Minibinder design against the DUF2250 domain-containing protein

The target is the DUF2250 domain-containing protein from a Thermoprotei archaeon.

Target sequence: MAKLSTTEKLLLYTVSLFKKGVDEESLEKFLARLRKRGIITNEIDLLDINGTYVMGPKTLNAIKKLVERGLLAYGYVTANYIKPFTKILVLSKKGKIYLKKIENTISEEKRKTILSVFEEFFGTHSE

Starting binder: NEIAKEIKEVMSNPDYSIDEVYRRLTEIGFEIPDDDPDYKDLLRAYVDAYRRALEELDDDDDGDEFVIFIYKDDDGEYEVDIDDDYRDYFRRR

Predicted starting complex, target first:
Amino acid sequence: MAKLSTTEKLLLYTVSLFKKGVDEESLEKFLARLRKRGIITNEIDLLDINGTYVMGPKTLNAIKKLVERGLLAYGYVTANYIKPFTKILVLSKKGKIYLKKIENTISEEKRKTILSVFEEFFGTHSE
Amino acid sequence: NEIAKEIKEVMSNPDYSIDEVYRRLTEIGFEIPDDDPDYKDLLRAYVDAYRRALEELDDDDDGDEFVIFIYKDDDGEYEVDIDDDYRDYFRRR
Repeated sequence: MAKLSTTEKLLLYTVSLFKKGVDEESLEKFLARLRKRGIITNEIDLLDINGTYVMGPKTLNAIKKLVERGLLAYGYVTANYIKPFTKILVLSKKGKIYLKKIENTISEEKRKTILSVFEEFFGTHSE
Repeated sequence: NEIAKEIKEVMSNPDYSIDEVYRRLTEIGFEIPDDDPDYKDLLRAYVDAYRRALEELDDDDDGDEFVIFIYKDDDGEYEVDIDDDYRDYFRRR
């Protein structure tokens, strides 16, 4: 498999925590929380637009590449009628296998901090 | 509400083709991501999942809220996961 950048590895791990996928707004909010903890400042670019963080070009390109490689996939979620389809990003089956092979190349400290922030703000309900 | 009842009636009718379901849902304002070139397959997966969910929940109990997750598999086909364990996850956002 082609080598992933540090940005791509961190995004792959981050998305893997959302077992049923994640919409763009929720992902942006989570990445902003990670940035405030100081653990992805150089790897993930976020733009501050009037106090709201959005993903920058480097992050968006990394997601695009992960989807093109089949490691992440887009999907949809809807409730039994009353909400239109919401686009979500999810770790694919191929991405799950690949992550297990490369997760030890991601700093253990970064992985533990990302998981800790996830549990603090999104809880174990995501399991 | 009346929109939810119309959607249930459209989704429950086995005589409707996918084209008819699309037309009926869009007429009542339900947004379908038809910029996805596979949107008819997406819609077909949704209809099938919706009907399965209603059969499992549809007795005398009117509390039949569920969340449908639709993902592409390794073959490019849509897979469906129906799960109310995560319904509040997206609603809290």

All structures and effects on binding described here are computed, and none has been measured.

1. The starting binder is the first reference. Y50F changes a helix 3 residue that lies against target N80, and R93E a loop residue resting on target F122. The pair is computed to be about neutral and is not kept. F50 now meets target Y81, while E93 has no lasting partner. Neither the hydroxyl nor the arginine seems essential, though opposing effects could cancel.

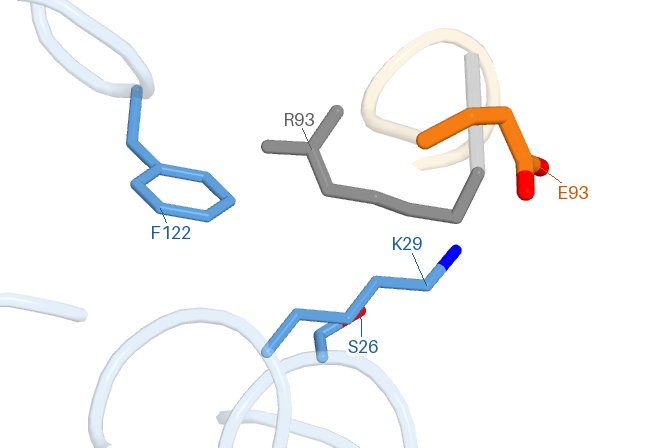
R93E near target S26, K29 and F122, with the old side chain in gray, the new one in orange and target residues in blue. Here and below, any dashes link polar atoms that lie close in one sampled model; a bond that most other predictions lack is treated as absent in the text.

2. A4I and I7M both fall in helix 1, where A4 has no regular target contact and I7 grazes target Y81. Predicted binding is essentially unchanged, and the reference stays. I4 reaches target Y81 and M7 brushes target N80, contacts that apparently add little together.

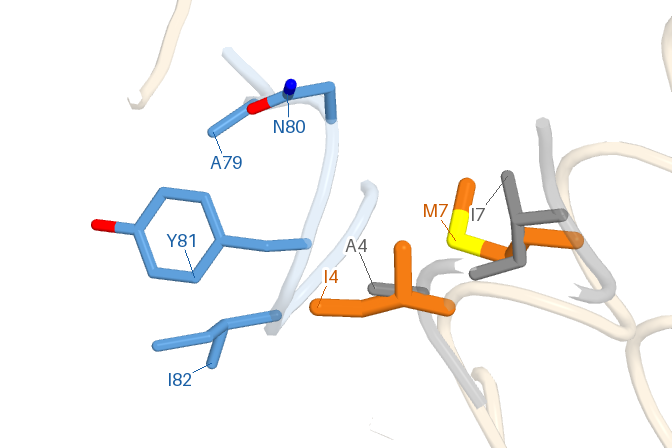
I7M and A4I beside target A79, N80, Y81 and I82.

3. This trial combines I7V, Y46N and F66M. I7 is near target Y81, Y46 in helix 3 covers target T78 and F85, and loop residue F66 holds target N80 through packing and a backbone hydrogen bond. The set is computed to be strongly unfavorable and is dropped. No reliable binding position emerges. Removing two aromatic rings may hollow out the interface, but their shares cannot be separated.

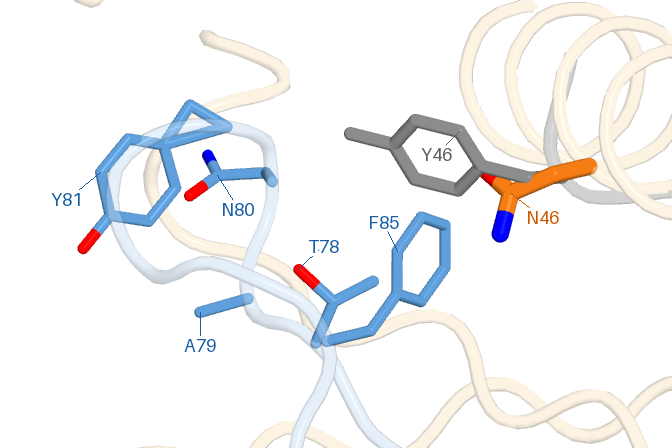
Y46N overlaid on the reference pose, with target T78, N80 and F85.

4. I7K puts a charge near target Y81, and F69D replaces a strand 1 ring lying against target K20 and V77. The variant is predicted to bind far more weakly and is set aside. Its placement on the target is uncertain. Aspartate probably suits the nonpolar surface of target V77 poorly, and the new lysine may also contribute.

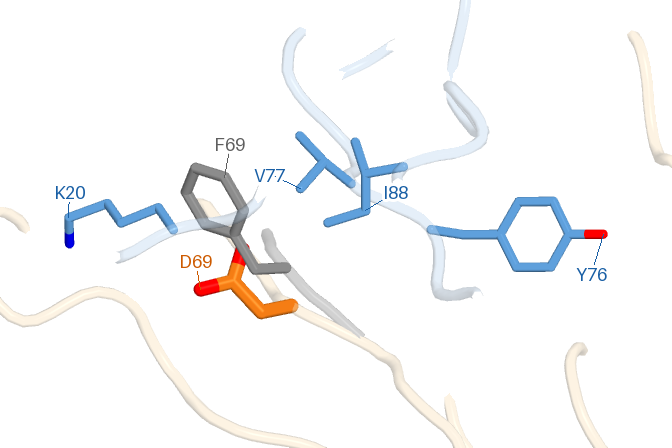
F69D with target K20, Y76, V77 and I88.

5. I68Y and I70E alter strand 1, whose backbone pairs with target T78 and Y76 at these positions, while R93G removes the side chain on target F122. Computation rates the combination as highly unfavorable, leaving the reference in place. The complex is too uncertain to assign contacts. A bulky ring and a charge in place of two isoleucines could disturb the strand pairing.

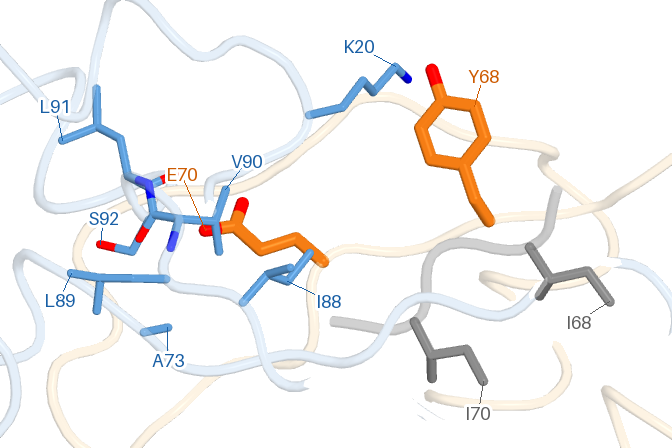
I68Y and I70E overlaid on the reference pose, with target K20, A73, I88 and V90.

6. F30G removes a loop ring that sits on target P84 and F85, and I70L reshapes the strand 1 residue paired with target Y76. The variant is predicted to bind more tightly and becomes the reference. L70 keeps the backbone bond and adds contact with target F85. G30 only skims target K83 and P84, but binder E31 gains a salt bridge to that lysine. Leucine may make up for the lost ring while glycine lets the loop adjust, though neither is tested alone.

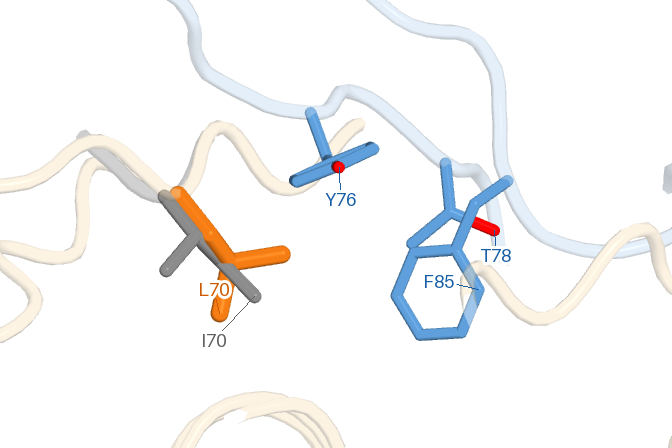
I70L among target Y76, T78 and F85.

7. M11L changes a helix 1 residue with no consistent target contact, and Y46F takes the hydroxyl from the ring against target T78, P84 and F85. Together they are computed to be unfavorable, so neither is kept. L11 grazes target N80, and F46 retains target T78 and F85 but loses P84. The hydroxyl may help fill this site, or L11 may fit the binder less well.

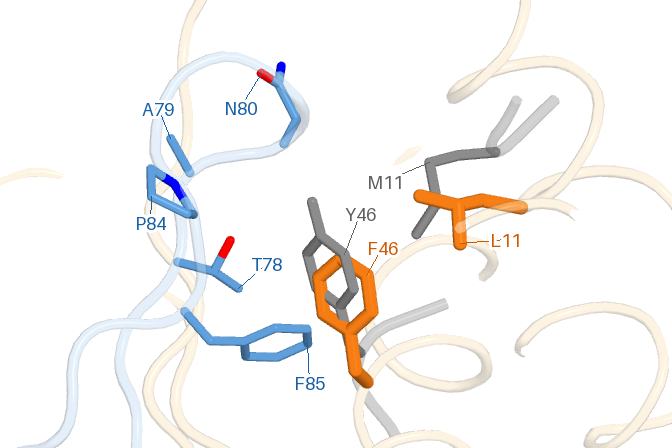
Y46F and M11L with target T78, N80, P84 and F85.

8. P33G, E65Q and F90Q come together. Loop residues P33 and E65 touch target Y76 and Y81 respectively, and F90 in helix 4 touches target V77 and I82. Much weaker binding is predicted, and the reference stands. No dependable complex is obtained. A looser loop and the loss of a large nonpolar face are both plausible causes.

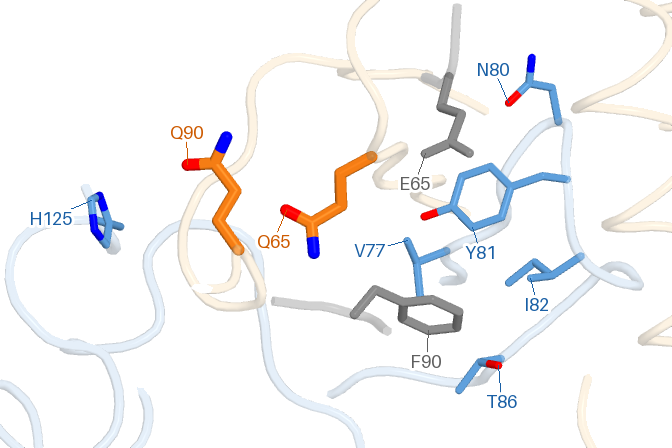
F90Q and E65Q overlaid on the reference pose, with target V77, Y81 and I82.

9. The mutations are E31Y, L70S and D83E. Binder E31 bonds to target K83 and P84, L70 contacts target Y76 and F85, and D83 in strand 2 forms a salt bridge with target K20. The set is computed to be very unfavorable and is discarded. The binder cannot be placed with confidence. Serine is probably too small and polar to replace leucine against target F85, although the other changes may matter too.

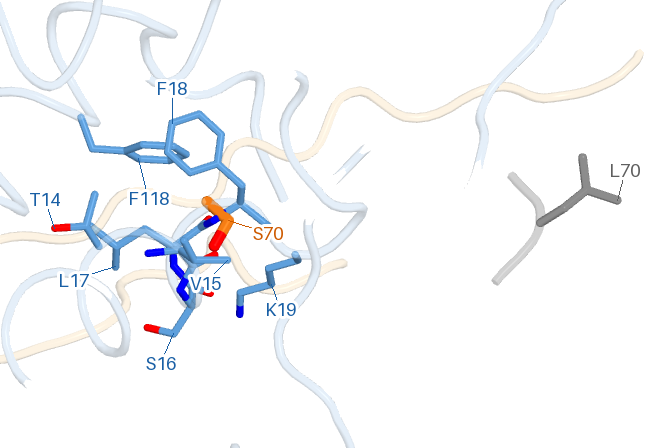
L70S overlaid on the reference pose, with target T14, L17, F18 and F118.

10. L42V shortens a helix 3 side chain on target Y76 and F85, F66L replaces the ring at target N80, and Y71F alters a strand 1 residue on target V90. The variant is predicted to bind far more weakly and is not adopted. Its binding geometry is unresolved. All three replacements are hydrophobic, which suggests that exact shape or the tyrosine hydroxyl matters here.

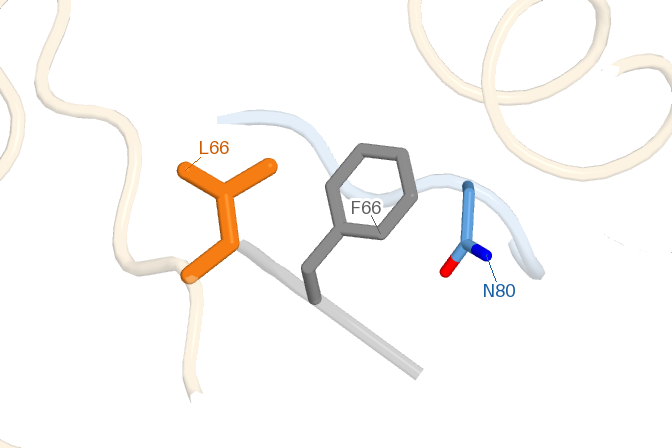
F66L overlaid on the reference pose, beside target N80.

11. E31I and I32L change neighboring loop residues. E31 has a salt bridge to target K83 and a backbone bond to target P84, and I32 leans on target F85. The computed effect is unfavorable, and the reference is retained. I31 only brushes target P84 and F85, and L32 loses regular contact. The loop seems to lie less snugly, giving up both backbone bonding and packing.

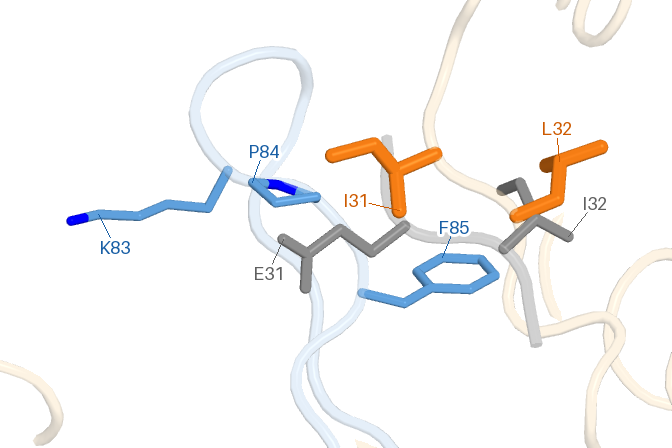
E31I and I32L next to target K83, P84 and F85.

12. G30S adds a side chain near target K83 and P84, Y71L replaces the ring on target V90, and Y89F alters a helix 4 residue against target F18 and F122. Predicted binding is much weaker, and none is carried forward. There is no trustworthy structure to explain this, though the loss of two tyrosine hydroxyls and one ring is a possible cause.

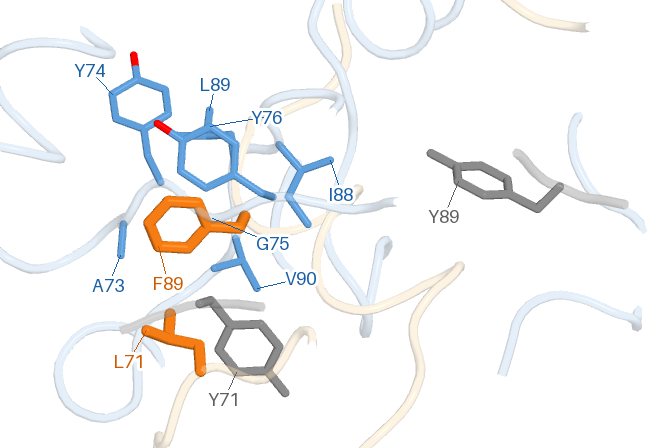
Y89F and Y71L overlaid on the reference pose, with target Y76, I88 and V90.

13. This trial makes G30L, I32Y and D81N. G30 skims target K83 and P84, I32 contacts target F85, and D81 in strand 2 pairs with the charge of target K20. The set is computed to be strongly unfavorable and is dropped. L30 grazes target I82 and K83, and Y32 stays on target F85, but N81 disengages. Binder E31 loses its salt bridge and L43 its contact with target F85. These losses probably outweigh new contacts from I7 to target Y81 and I82, and from Y46 to the backbone of target A79.

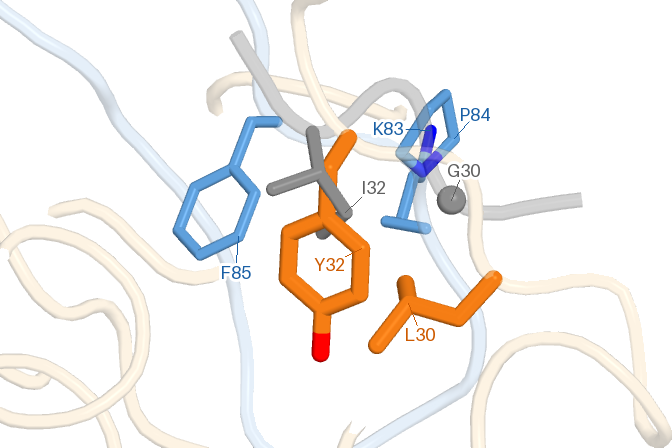
G30L and I32Y with target K83, P84 and F85.

14. E31S, F69Y and R92Y are made together. E31 bonds to target K83 and P84, F69 lies on target K20 and V77, and R92 in helix 4 has no stable target partner. The variant is predicted to bind far more tightly and becomes the reference. S31 gives up the salt bridge but bonds through its backbone to both target P84 and F85. Y69 keeps the same partners, and Y92 grazes target F122. Binder I3 gains target K83 and Y89 gains target I88, while Y86 leaves target K20. A small serine may let the loop pair more closely, but no single mutation can be credited.

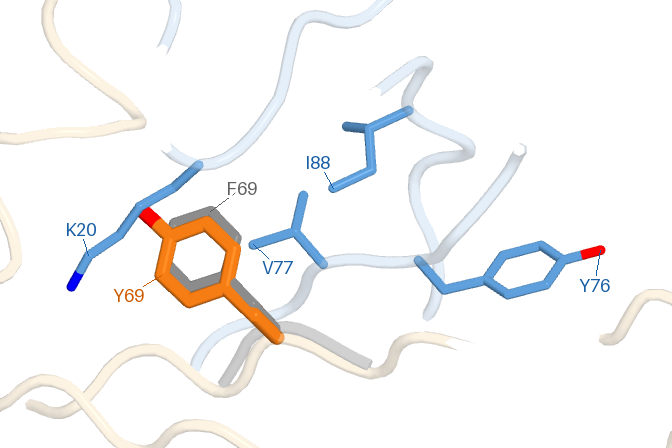
F69Y with target K20, Y76, V77 and I88.

15. E65G removes the loop side chain on target Y81, and Y92R restores arginine where tyrosine brushes target F122. The pair is computed to be highly unfavorable, so the reference holds. G65 just reaches target N80, and R92 has no lasting contact. The binder shifts: P33 gains target F85, but I3 leaves target I82 and K83, and L25 leaves target P84. Either mutation may unsettle the overall fit.

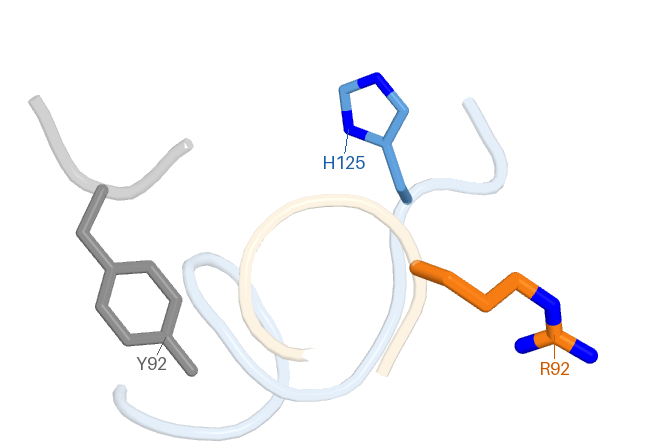
Y92R near target H125, with the reference binder overlaid on the new pose.

16. E65K reverses the charge next to target Y81, and D83N neutralizes a salt bridge partner of target K20. Far weaker binding is predicted, and both are discarded. K65 still rests on target Y81, but N83 only skims target K20. Binder I3 loses target I82 and K83, and S31 its bond to target P84. The lost charge pair is a likely cause, and new contacts from binder E79 to target K93 and from P33 to target F85 do not compensate.

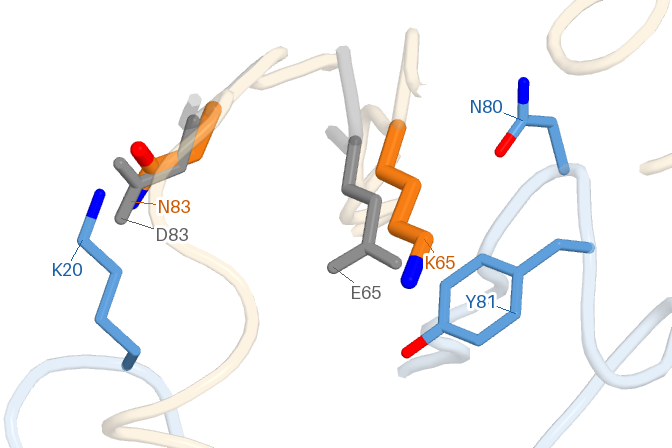
E65K and D83N with target K20, N80 and Y81.

17. I28M changes a helix 2 residue in light contact with target K83, P33I replaces the proline on target Y76, and F66N replaces the ring on target N80. The computed effect is very unfavorable, and the reference is unchanged. No convincing bound arrangement is found. The loops may need the rigidity of proline and the bulk of phenylalanine to hold their shapes.

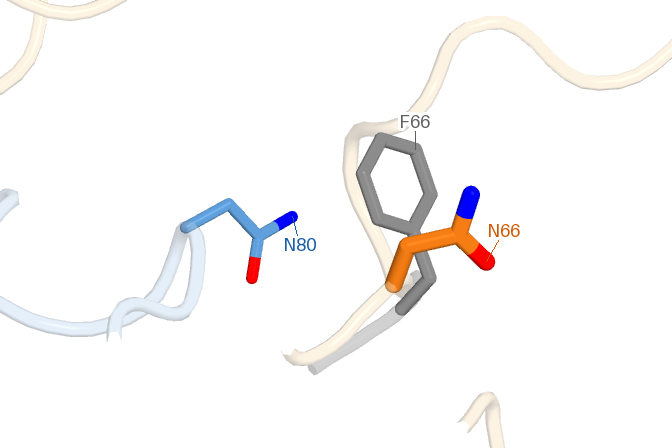
F66N beside target N80.

18. The mutations are I32V, Y71K and D81N. I32 touches target F85, Y71 lies against target K20 and V90 and bonds to that lysine's backbone, and D81 pairs with its charge. The variant is predicted to bind much more weakly and is set aside. Its contacts cannot be reliably assigned. Adding a positive charge while removing a negative one plausibly repels target K20.

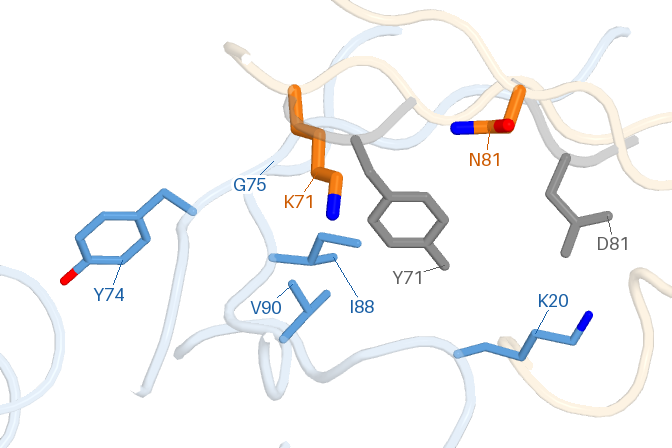
Y71K and D81N with target K20, Y74, I88 and V90.

19. I3L reshapes a helix 1 residue on target Y81, I82 and K83, G30A adds a methyl near target K83 and P84, and F66Y adds a hydroxyl to the residue holding target N80. The set is computed to be strongly unfavorable and is not kept. L3 loses its contacts, A30 brushes target P84, and Y66 only grazes target T78, A79 and N80. Binder S31 loses both backbone bonds and L25 leaves target P84, although binder Y78 gains target Y76. Small changes in shape seem enough to pull both loops out of alignment.

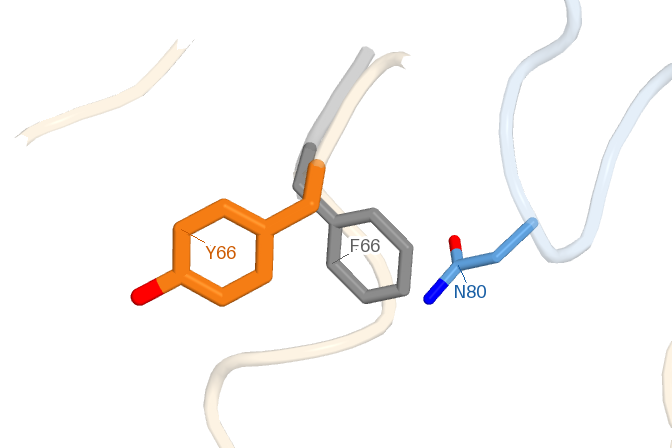
F66Y beside target N80.

The best design overall comes from trial 14. It carries F30G, E31S, F69Y, I70L and R92Y, and is predicted to bind far more tightly than the starting binder, with a confidently modelled interface.

Final binder: NEIAKEIKEVMSNPDYSIDEVYRRLTEIGGSIPDDDPDYKDLLRAYVDAYRRALEELDDDDDGDEFVIYLYKDDDGEYEVDIDDDYRDYFRYR

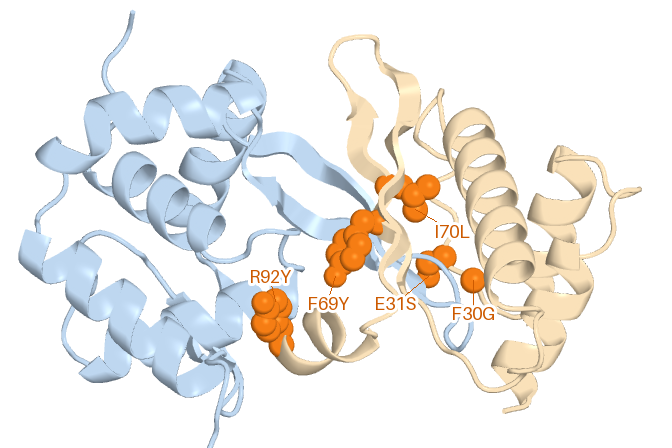
The whole final complex, with the target in pale blue, the binder in pale orange and side chains that differ from the start as orange spheres.

The predictions favor a binder that pairs its backbone with the target in two places: binder F66, I68 and L70 along target N80, T78 and Y76, and binder S31 against target P84 and F85. The preferred combination has phenylalanine at binder position 66, aliphatic side chains at 68 and 70, and small residues, glycine and serine, at 30 and 31.

They also favor close, largely nonpolar packing around these bonds. Binder I32, P33, L42, L43, Y46 and L70 cover the patch around target Y76 and F85, while the rings of Y69, Y71, Y89 and F90 meet the surface around target V77, A79, I88 and V90. Binder I3 and E65 touch target Y81, and aspartates at binder positions 81 and 83 answer the charge of target K20.

Because every trial changes several residues, advice on any one position is an inference. With that limit, the predictions disfavor charged or small polar residues in strand 1, neutralizing the acids beside target K20, bulky residues at binder position 31, and replacing binder I32, P33, Y46, F66 or Y71, even with similar side chains.